# Minibinder replacements against an *Escherichia coli* iron ABC transporter periplasmic-binding protein

Target sequence: MSLTRRRFTQILASTLFLHHLPSFAQSVKFWASRTLPEAQNITRIVSAGAPADLLLLAVAPEKMVGFSSFDFARQALIPLPEHIRQFPRLGRLAGRASTLSLEGLMALHPDLVVDCGNTDETWISQARQVSEQTQIPWLLLNGKLEQSAEQLTTLGKTLGEEHRAAETSQSRQPLRW

Starting binder: SDLSSEEFEFFLKLFLIVMNGFIKRKDRPLFMFVAEAMEELLEEAAEESEDEEDEEIRKFRKWAKKQLKDLKKRMKEAS

A model of the two together, with the target as the first chain:
């Protein structure tokens, strides 16, 4: 099994898993490890998971300094925008399939980490632990299917990009084939 | 074998929402970046997959290629 195929499957499986749905009413919308900086002071963001990669590319790509998924540098078959091509791939920073690169994360001097996934106590506890170890503010968005507008709204408010987030959240497509 | 249809559907819905957002804003560089990244992964999985006969994987790949082709057409029309 190739490493690229295994990574694709692992990325989708590990970062998109929503826990079984017996208690929807108890899911929090997001969690932050400490008071987030003012939006104007957030200029260096690292993504901690594949859904967060997509959300940040939609809302504030100019503020990104690191990816969680896809090793585009090793896949030199795709022409990439210059500013994005330089981003290091840090892997999954928290959660069930963590691939930790704390040295790489800290070397980027981020002022925020954004993740999107499960917001139950187990996942929050793991994110809190990494945030406390690194002293980096952390935002964990709930990755529920019916809450895609909520994720974009929350991220837009956090980053001062409400208009871009609203434009993105109004897009809809059928998925089933 | 552990991918649930719900988690997979969430990621795909997010992907489509984000790509449609790039089209609406006429952001071709970011659109092409994400589109080409997804195409690369689909092609590499196809070339190295011993699971090519798995009907769900084959249906997903065919559907995903159709979605990317439609998105690219709409991006071109929006530009």
């Amino acid at each position: 099994m190739s490493l690229t195929r295994r990574r694709f499957t692992q990325i989708l499986a590990s970062t998109l898993f929503l826990h079984h749905l017996p208690s929807f009413a108890q899911s929090v919308k997001f969690w932050a490890s400490r008071t987030l900086p003012e939006a104007q002071n957030i200029t260096r963001i690292v993504s901690a998971g594949a859904p967060a990669d997509l959300l940040l590319l939609a809302v504030a790509p100019e503020k990104m300094v690191g990816f969680s998924s896809f090793d585009f540098a090793r896949q030199a078959l795709i022409p990439l925008p210059e500013h994005i091509r330089q981003f290091p791939r840090l892997g999954r920073l928290a959660g069930r399939a963590s691939t930790l690169s704390l040295e790489g994360l800290m070397a980027l001097h981020p002022d925020l980490v954004v993740d999107c996934g499960n917001t139950d106590e187990t996942w929050i506890s793991q994110a809190r632990q990494v945030s406390e170890q690194t002293q980096i503010p952390w935002l964990l968005l709930n990755g529920k299917l019916e809450q895609s507008a909520e994720q974009l709204t929350t991220l837009g408010k956090t980053l001062g990009e409400e208009h871009r987030a609203a434009e993105t959240s109004q897009s809809r497509q059928p998925l089933r084939w | 074998s552990d991918l649930s249809s719900e988690e997979f559907e969430f990621f795909l819905k997010l992907f489509l929402i984000v790509m449609n957002g790039f089209i609406k804003r006429k952001d071709r560089p970011l659109f092409m970046f994400v589109a080409e990244a997804m195409e690369e992964l689909l092609e590499e999985a196809a070339e190295e997959s011993e699971d090519e006969e798995d009907e769900e994987i084959r249906k997903f790949r065919k559907w995903a290629k159709k979605q990317l082709k439609d998105l690219k057409k709409r991006m071109k029309e929006a530009s």

The 79-residue binder began with three helices against the target. Helix 1 lay over a hydrophobic patch formed by target Pro51, Leu54, Leu55 and Ala58, helix 2 faced target Phe67 through Leu80, and helix 3 met target Trp177. All structures and outcomes here were computed, not measured in an assay. Replacements are in the binder, and each mutant was built from and compared with the running best.

## Glutamate 7 to phenylalanine, isoleucine 17 to tyrosine, arginine 74 to tyrosine

Predicted affinity decreased. In helix 1, Phe7 found a contact with target Gly117, while Tyr17 traded isoleucine's packing against target Thr168 and Ser171 for Ser148 and Ser169. Binder position 74, in helix 3, only grazed the target either way. The tyrosine ring at 17 may have been too bulky, though it was not tested alone.

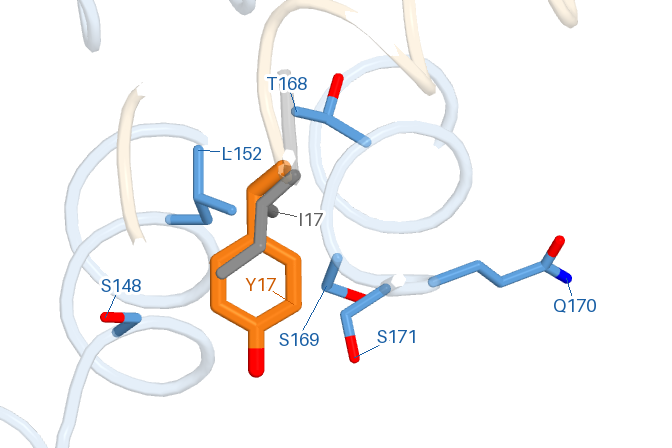
Isoleucine 17 to tyrosine near target Ser148, Thr168, Ser169 and Ser171, with the old side chain gray, the new one orange and target residues blue. The close-ups each come from a single predicted structure, whose polar contacts are dashed; the description keeps to bonds found in a majority of the models.

## Glutamate 36 to alanine, alanine 37 to glutamate, glutamate 40 to aspartate

These helix 2 replacements increased predicted affinity, and the mutant became the running best. Position 36 moved from target Ile78 to Gln75. Glu37 left alanine's contact with target Phe72 for Phe70 and a salt bridge to Arg7, and Asp40 turned packing against target Gln75 into a hydrogen bond. The pose also shifted, bringing binder Phe15 onto target Leu54 and Phe70. Either the polar pairings or the new seating could explain the gain.

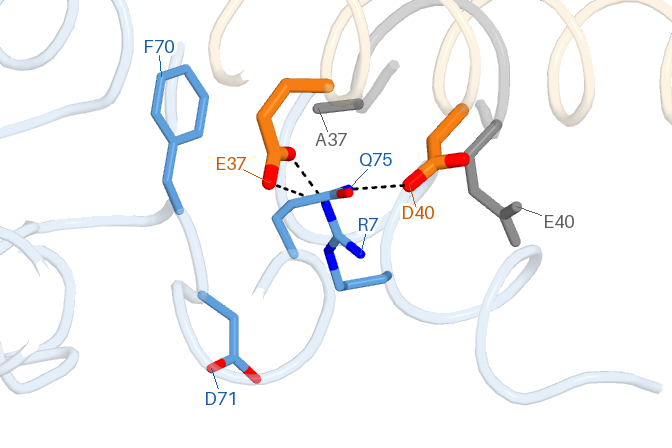
Alanine 37 to glutamate and glutamate 40 to aspartate near target Arg7, Phe70 and Gln75, with the old binder overlaid on the new pose.

## Asparagine 20 to glutamine, phenylalanine 33 to tryptophan

Predicted affinity held steady, so neither replacement was kept. Gln20 in helix 1 retained target Ser171 and reached Arg172. Trp33 in helix 2 met the same largely hydrophobic pocket as phenylalanine, including target Leu57, Phe67, Phe70 and Leu80. The larger ring apparently fitted without finding new partners.

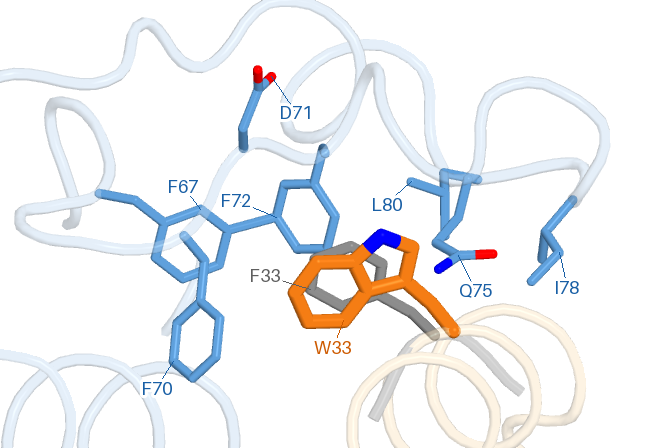
Phenylalanine 33 to tryptophan among target Phe67, Phe70, Phe72 and Leu80.

## Phenylalanine 8 to asparagine, leucine 30 to isoleucine, alanine 45 to glycine

This mutant showed a decrease in predicted affinity. Asn8 in helix 1 lost a faint contact with target Leu12. In helix 2, position 30 moved from target Leu80 to Leu57 and Pro61, and Gly45 largely withdrew from target Phe8. Binder Phe15 also lost its packing. Glycine and asparagine favor helices poorly, which may have contributed.

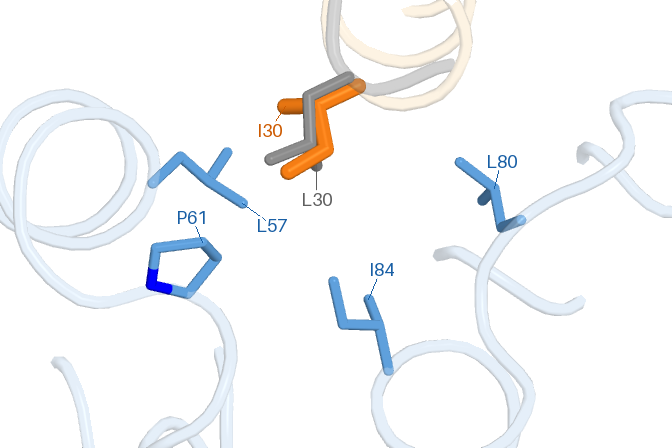
Leucine 30 to isoleucine near target Leu57, Pro61 and Leu80.

## Leucine 14 to valine, phenylalanine 33 to tryptophan, glutamate 37 to histidine

Predicted affinity decreased sharply. The pose shifted, and the shorter Val14 in helix 1 kept target Leu54 and Leu55 but no longer reached Pro51. His37 kept target Phe70 without the Arg7 salt bridge, while Trp33 retained its pocket. Since tryptophan had been tolerated earlier, Val14 or His37 seemed likelier causes.

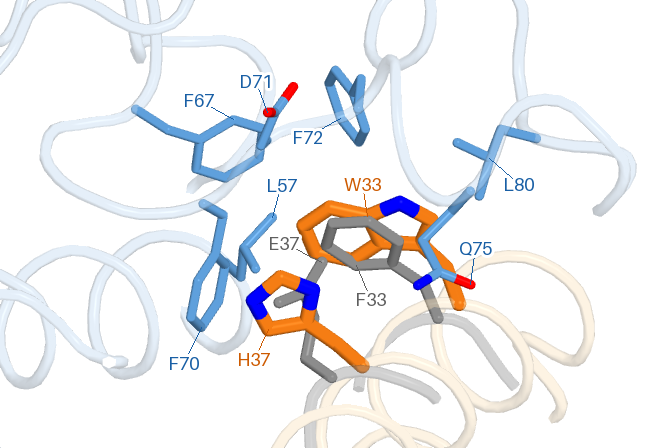
Phenylalanine 33 to tryptophan and glutamate 37 to histidine near target Leu57, Phe67, Phe70 and Phe72.

## Phenylalanine 10 to alanine, glutamate 47 to serine

The pair left predicted affinity about the same and was set aside. Phe10 in helix 1 had packed against target Pro51, Cys116, Gly143, Lys144, Leu145 and Gln151, whereas alanine reached only Leu145. Position 47 in helix 2 lost a marginal contact with target Arg5. The contacts did not explain why removing the ring cost so little.

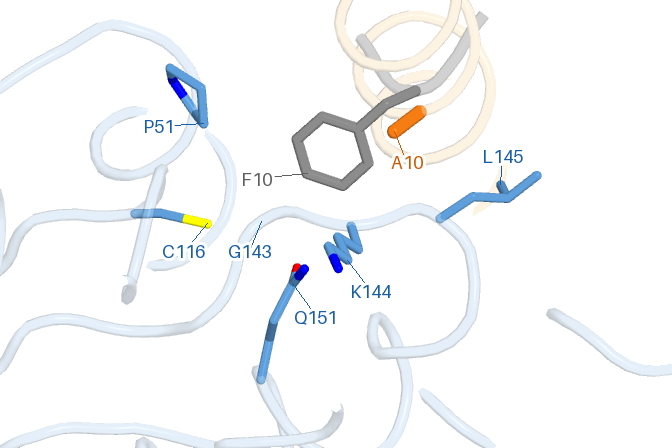
Phenylalanine 10 to alanine beside target Pro51, Cys116, Leu145 and Gln151.

## Valine 34 to threonine, glutamate 37 to threonine

No clear change in predicted affinity followed, and the running best stood. In helix 2, the more polar Thr34 loosened valine's packing against target Leu54. Thr37 kept target Phe70 but gave up the Arg7 salt bridge, suggesting that this charge pair was dispensable.

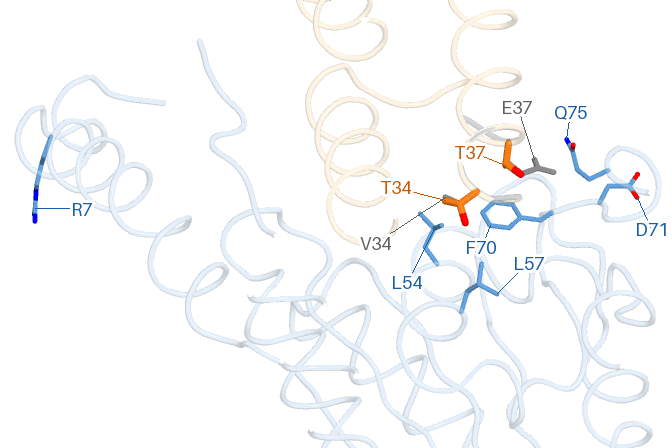
Valine 34 and glutamate 37 to threonine near target Arg7, Leu54, Leu57 and Phe70.

## Leucine 3 to phenylalanine, phenylalanine 11 to leucine

Predicted affinity was essentially unchanged, and the mutant was not kept. In the N-terminal loop, Phe3 retained target Leu12 but lost Leu16. In helix 1, Phe11 had packed against target Ile11, Ala50, Pro51 and Leu54, while leucine only brushed nearby residues. An aromatic ring seemed unnecessary at 11.

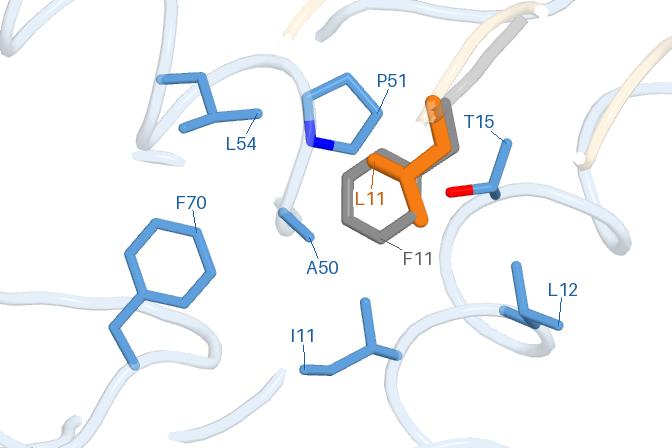
Phenylalanine 11 to leucine near target Ile11, Ala50, Pro51 and Leu54.

## Phenylalanine 11 to leucine, lysine 13 to glutamine

With these helix 1 replacements, predicted affinity increased, and both entered the running best. Leu11 now packed against target Ala50 and Pro51. Gln13 kept lysine's contact with target Leu145 but lost Trp177. The previous mutant had carried Leu11 without benefit, hinting that removing a charge beside hydrophobic residues helped, but Gln13 was never isolated.

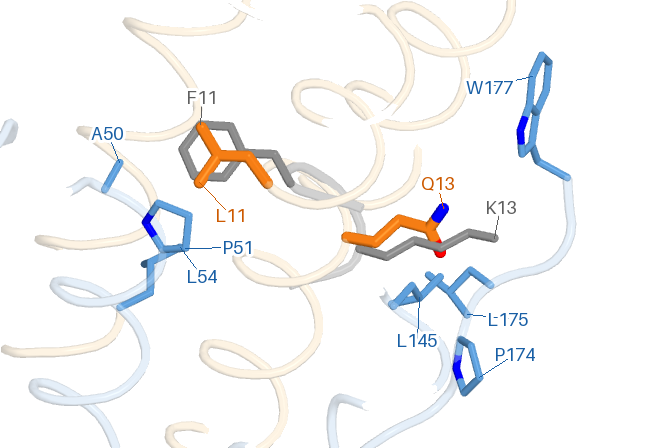
Phenylalanine 11 to leucine and lysine 13 to glutamine near target Ala50, Pro51, Leu145 and Trp177.

## Phenylalanine 10 to glutamine, aspartate 40 to glutamate

Predicted affinity stayed level, so the running best was retained. Gln10 reduced the ring's broad packing to a contact with target Lys144. Asp40 had formed a salt bridge with target Arg74 and a hydrogen bond with Gln75, whereas the longer glutamate simply packed against that arginine. Neither polar bond appeared essential.

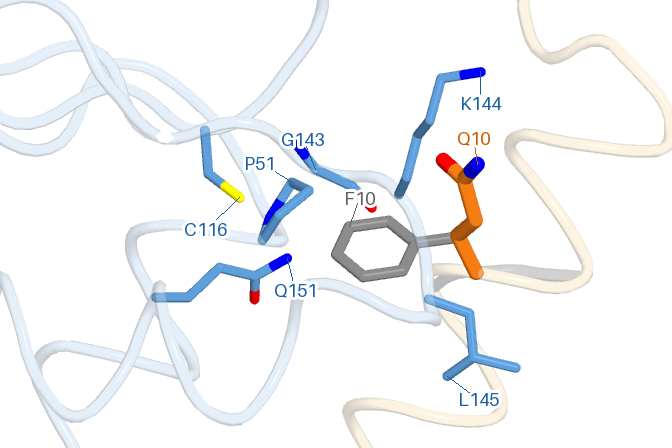
Phenylalanine 10 to glutamine near target Pro51, Lys144, Leu145 and Gln151.

## Serine 4 to lysine, lysine 24 to histidine, phenylalanine 33 to leucine

A large decrease in predicted affinity followed. The mutant could not be placed reliably on the target, so its contacts were unknown. Previously, Ser4 in the N-terminal loop had no stable partner, Lys24 in helix 1 had hydrogen-bonded to target Gln170, and Phe33 had occupied the hydrophobic pocket. No single cause could be identified.

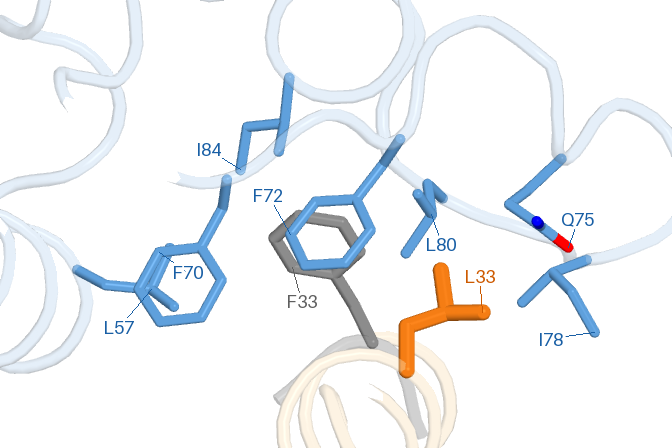
Phenylalanine 33 to leucine with target Leu57, Phe70, Phe72 and Leu80.

## Glutamate 9 to methionine, phenylalanine 10 to glutamine, glutamate 43 to alanine

This combination made little difference to predicted affinity and was dropped. Met9 in helix 1 skimmed target Trp177 as glutamate had, and position 43 in helix 2 remained without a partner. Gln10 packed against target Leu145 and hydrogen-bonded to its backbone, perhaps offsetting some of the ring's lost packing.

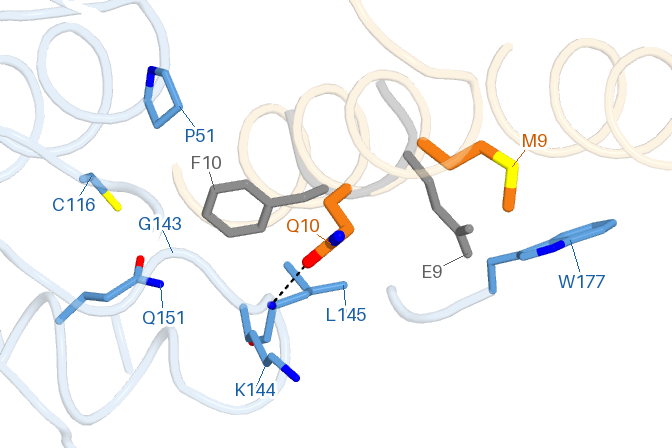
Phenylalanine 10 to glutamine and glutamate 9 to methionine near target Lys144, Leu145 and Trp177.

## Isoleucine 17 to methionine, valine 18 to phenylalanine

Predicted affinity decreased steeply. Both helix 1 side chains reached further: Met17 added target Leu145, Ser148 and Pro174 to Arg172, and Phe18 added target Leu55 and Leu152 to Leu54 and Ala58. Meanwhile, binder Leu14 lost target Leu55, and binder Asn20 lost its hydrogen bond to the target Ser171 backbone. The extra reach may have crowded the helix out of its fit.

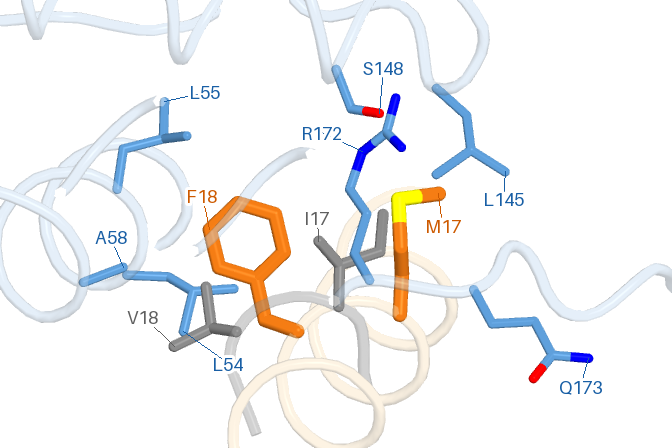
Isoleucine 17 to methionine and valine 18 to phenylalanine near target Leu54, Leu55, Ala58, Leu145 and Arg172.

## Aspartate 2 to glycine, phenylalanine 10 to glutamine, glutamate 43 to alanine

Predicted affinity barely moved, leaving the running best in place. Gly2 in the N-terminal loop lost faint contacts with target Arg96 and Ala97, and Ala43 had no partner. Gln10 met only target Lys144, so its earlier backbone hydrogen bond was apparently not needed for glutamine to be tolerated.

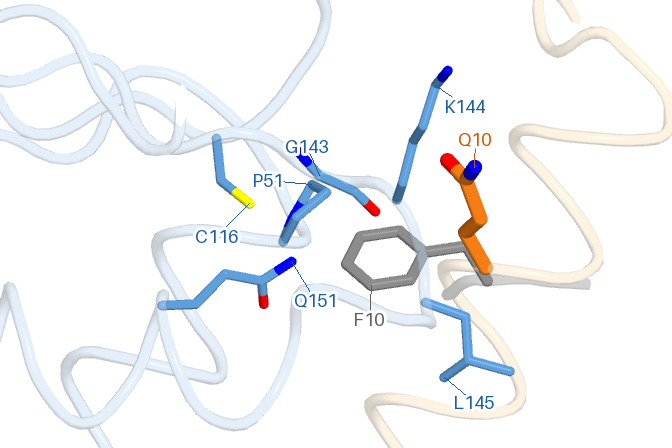
Phenylalanine 10 to glutamine beside target Gly143, Lys144 and Leu145.

## Valine 18 to alanine, glutamate 56 to aspartate, phenylalanine 60 to lysine

Together these replacements decreased predicted affinity. Ala18 scarcely reached target Leu54 and Ala58, where valine had packed. In helix 3, the shorter Asp56 lost target Trp177, and Lys60 kept that contact but offered a charged chain in place of a ring. Thinner hydrophobic packing at either site could account for the loss.

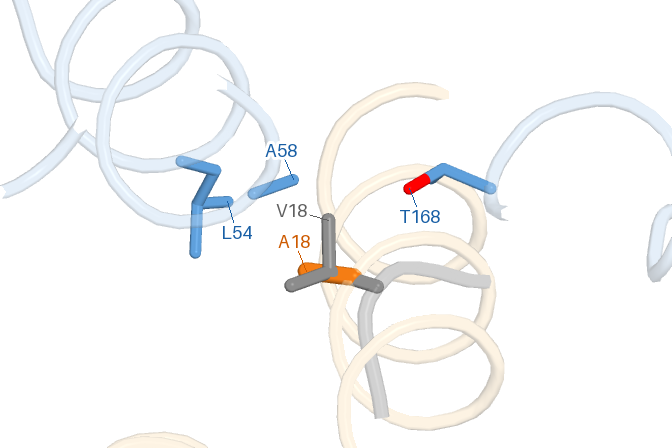
Valine 18 to alanine near target Leu54, Ala58 and Thr168.

## Phenylalanine 10 to asparagine, phenylalanine 15 to leucine, isoleucine 17 to tryptophan

For this helix 1 mutant, the decrease in predicted affinity was large. Asn10 only grazed target Gly143 and Leu145, and Leu15 kept target Leu54 but lost Phe70. Trp17 extended beyond target Arg172 to Ser148 and Leu175. Tyrosine and methionine at 17 had also reached Ser148 in mutants that fared poorly, suggesting limited room there.

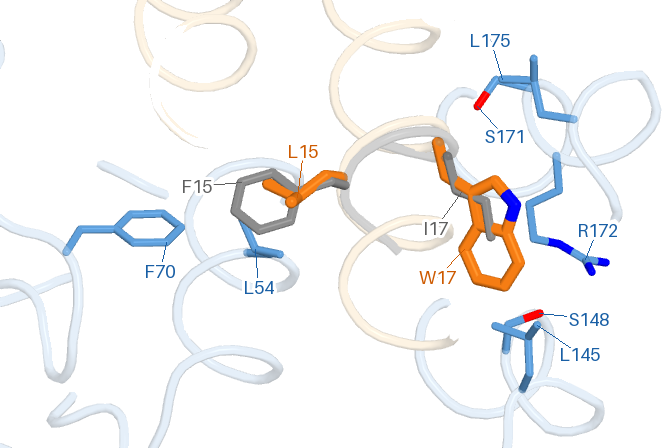
Isoleucine 17 to tryptophan and phenylalanine 15 to leucine near target Leu54, Phe70, Ser148 and Arg172.

## Phenylalanine 10 to histidine, phenylalanine 15 to isoleucine, phenylalanine 33 to tryptophan

Predicted affinity decreased greatly. His10 hydrogen-bonded to target Gln151 and the Gly143 backbone but lost packing on Leu145. Ile15 lost target Phe70, and Trp33 exchanged target Phe67 for Phe72 and Ile78. The pose shifted, and binder Ile17, Val18 and Asn20 all lost contacts. Poorer seating of helix 1 may have outweighed the new hydrogen bonds.

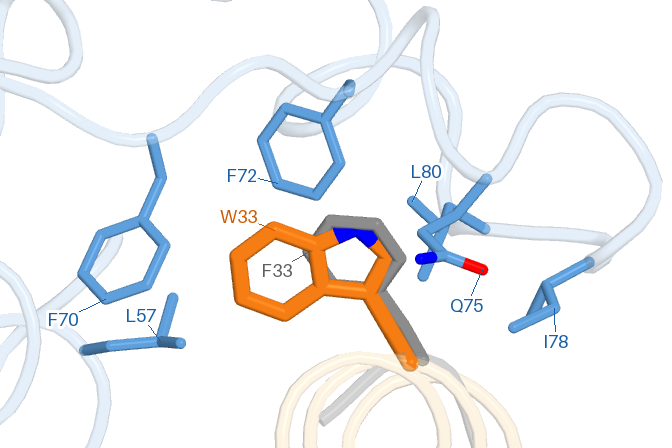
Phenylalanine 33 to tryptophan among target Leu57, Phe70, Phe72 and Ile78, with the old binder overlaid on the new pose.

## Phenylalanine 15 to leucine, asparagine 20 to glutamine, phenylalanine 33 to valine

Predicted affinity was comparable to that of the running best, which was retained. Leu15 again lost target Phe70, and Gln20 moved the backbone hydrogen bond from target Ser171 to Gln173. Val33 lost target Leu57, Phe67 and Phe70, kept Gln75 and Leu80, and gained Phe72 and Ile78. Neither ring seemed indispensable, which made Leu15 and Leu33 less convincing explanations for the earlier losses.

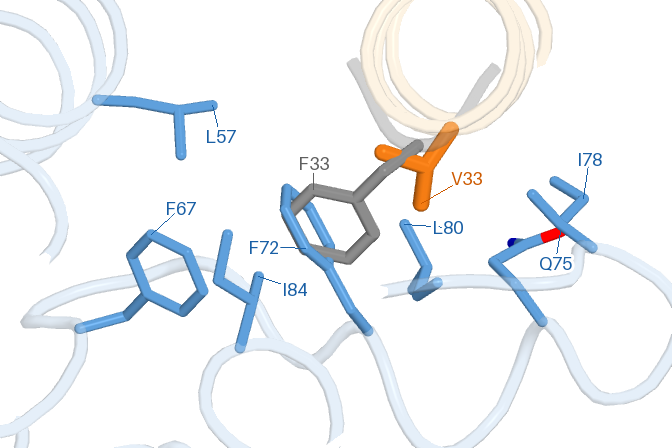
Phenylalanine 33 to valine near target Phe72, Gln75, Ile78 and Leu80.

## The final design

The best design overall carried phenylalanine 11 to leucine, lysine 13 to glutamine, glutamate 36 to alanine, alanine 37 to glutamate and glutamate 40 to aspartate. Its predicted affinity was far above that of the start, and its interface was modelled with confidence.

Final binder: SDLSSEEFEFLLQLFLIVMNGFIKRKDRPLFMFVAAEMEDLLEEAAEESEDEEDEEIRKFRKWAKKQLKDLKKRMKEAS

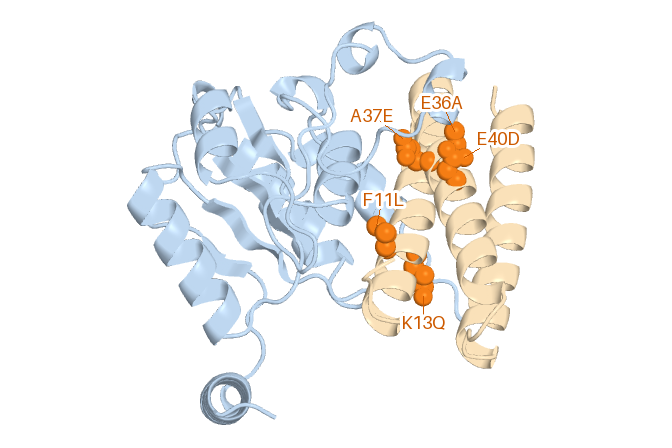
The whole final complex, with the target pale blue, the binder pale orange and side chains that differ from the start as orange spheres.

## What the target wants from a binder

The predictions favored medium-sized aliphatic side chains along helix 1: Leu14 against target Pro51, Leu54 and Leu55, Val18 against target Leu54 and Ala58, and Ile17 beside target Arg172. Every mutant that altered these positions decreased predicted affinity, although each carried other replacements. Longer or bulkier residues at 17, a shorter one at 14, and either ring or alanine at 18 are best avoided. Leu11 with neutral Gln13 was favored as a pair.

In helix 2, the predictions favored Ala36, Glu37 and Asp40 together near target Phe70, Arg74 and Gln75, though no individual salt bridge appeared essential. Position 33 occupied a hydrophobic pocket that accepted phenylalanine, tryptophan or valine in some combinations. Binder Glu56, Lys59, Phe60 and Trp63 enclosed target Trp177, and the limited evidence favored preserving that group.

Extensive contact was a poor guide to predicted affinity. Phe10 packed broadly yet gave way to alanine or glutamine with little effect, while asparagine and histidine there appeared only in mutants with large predicted losses. Overall, the predictions favored keeping helix 1 closely seated over adding bulk or extra hydrogen bonds.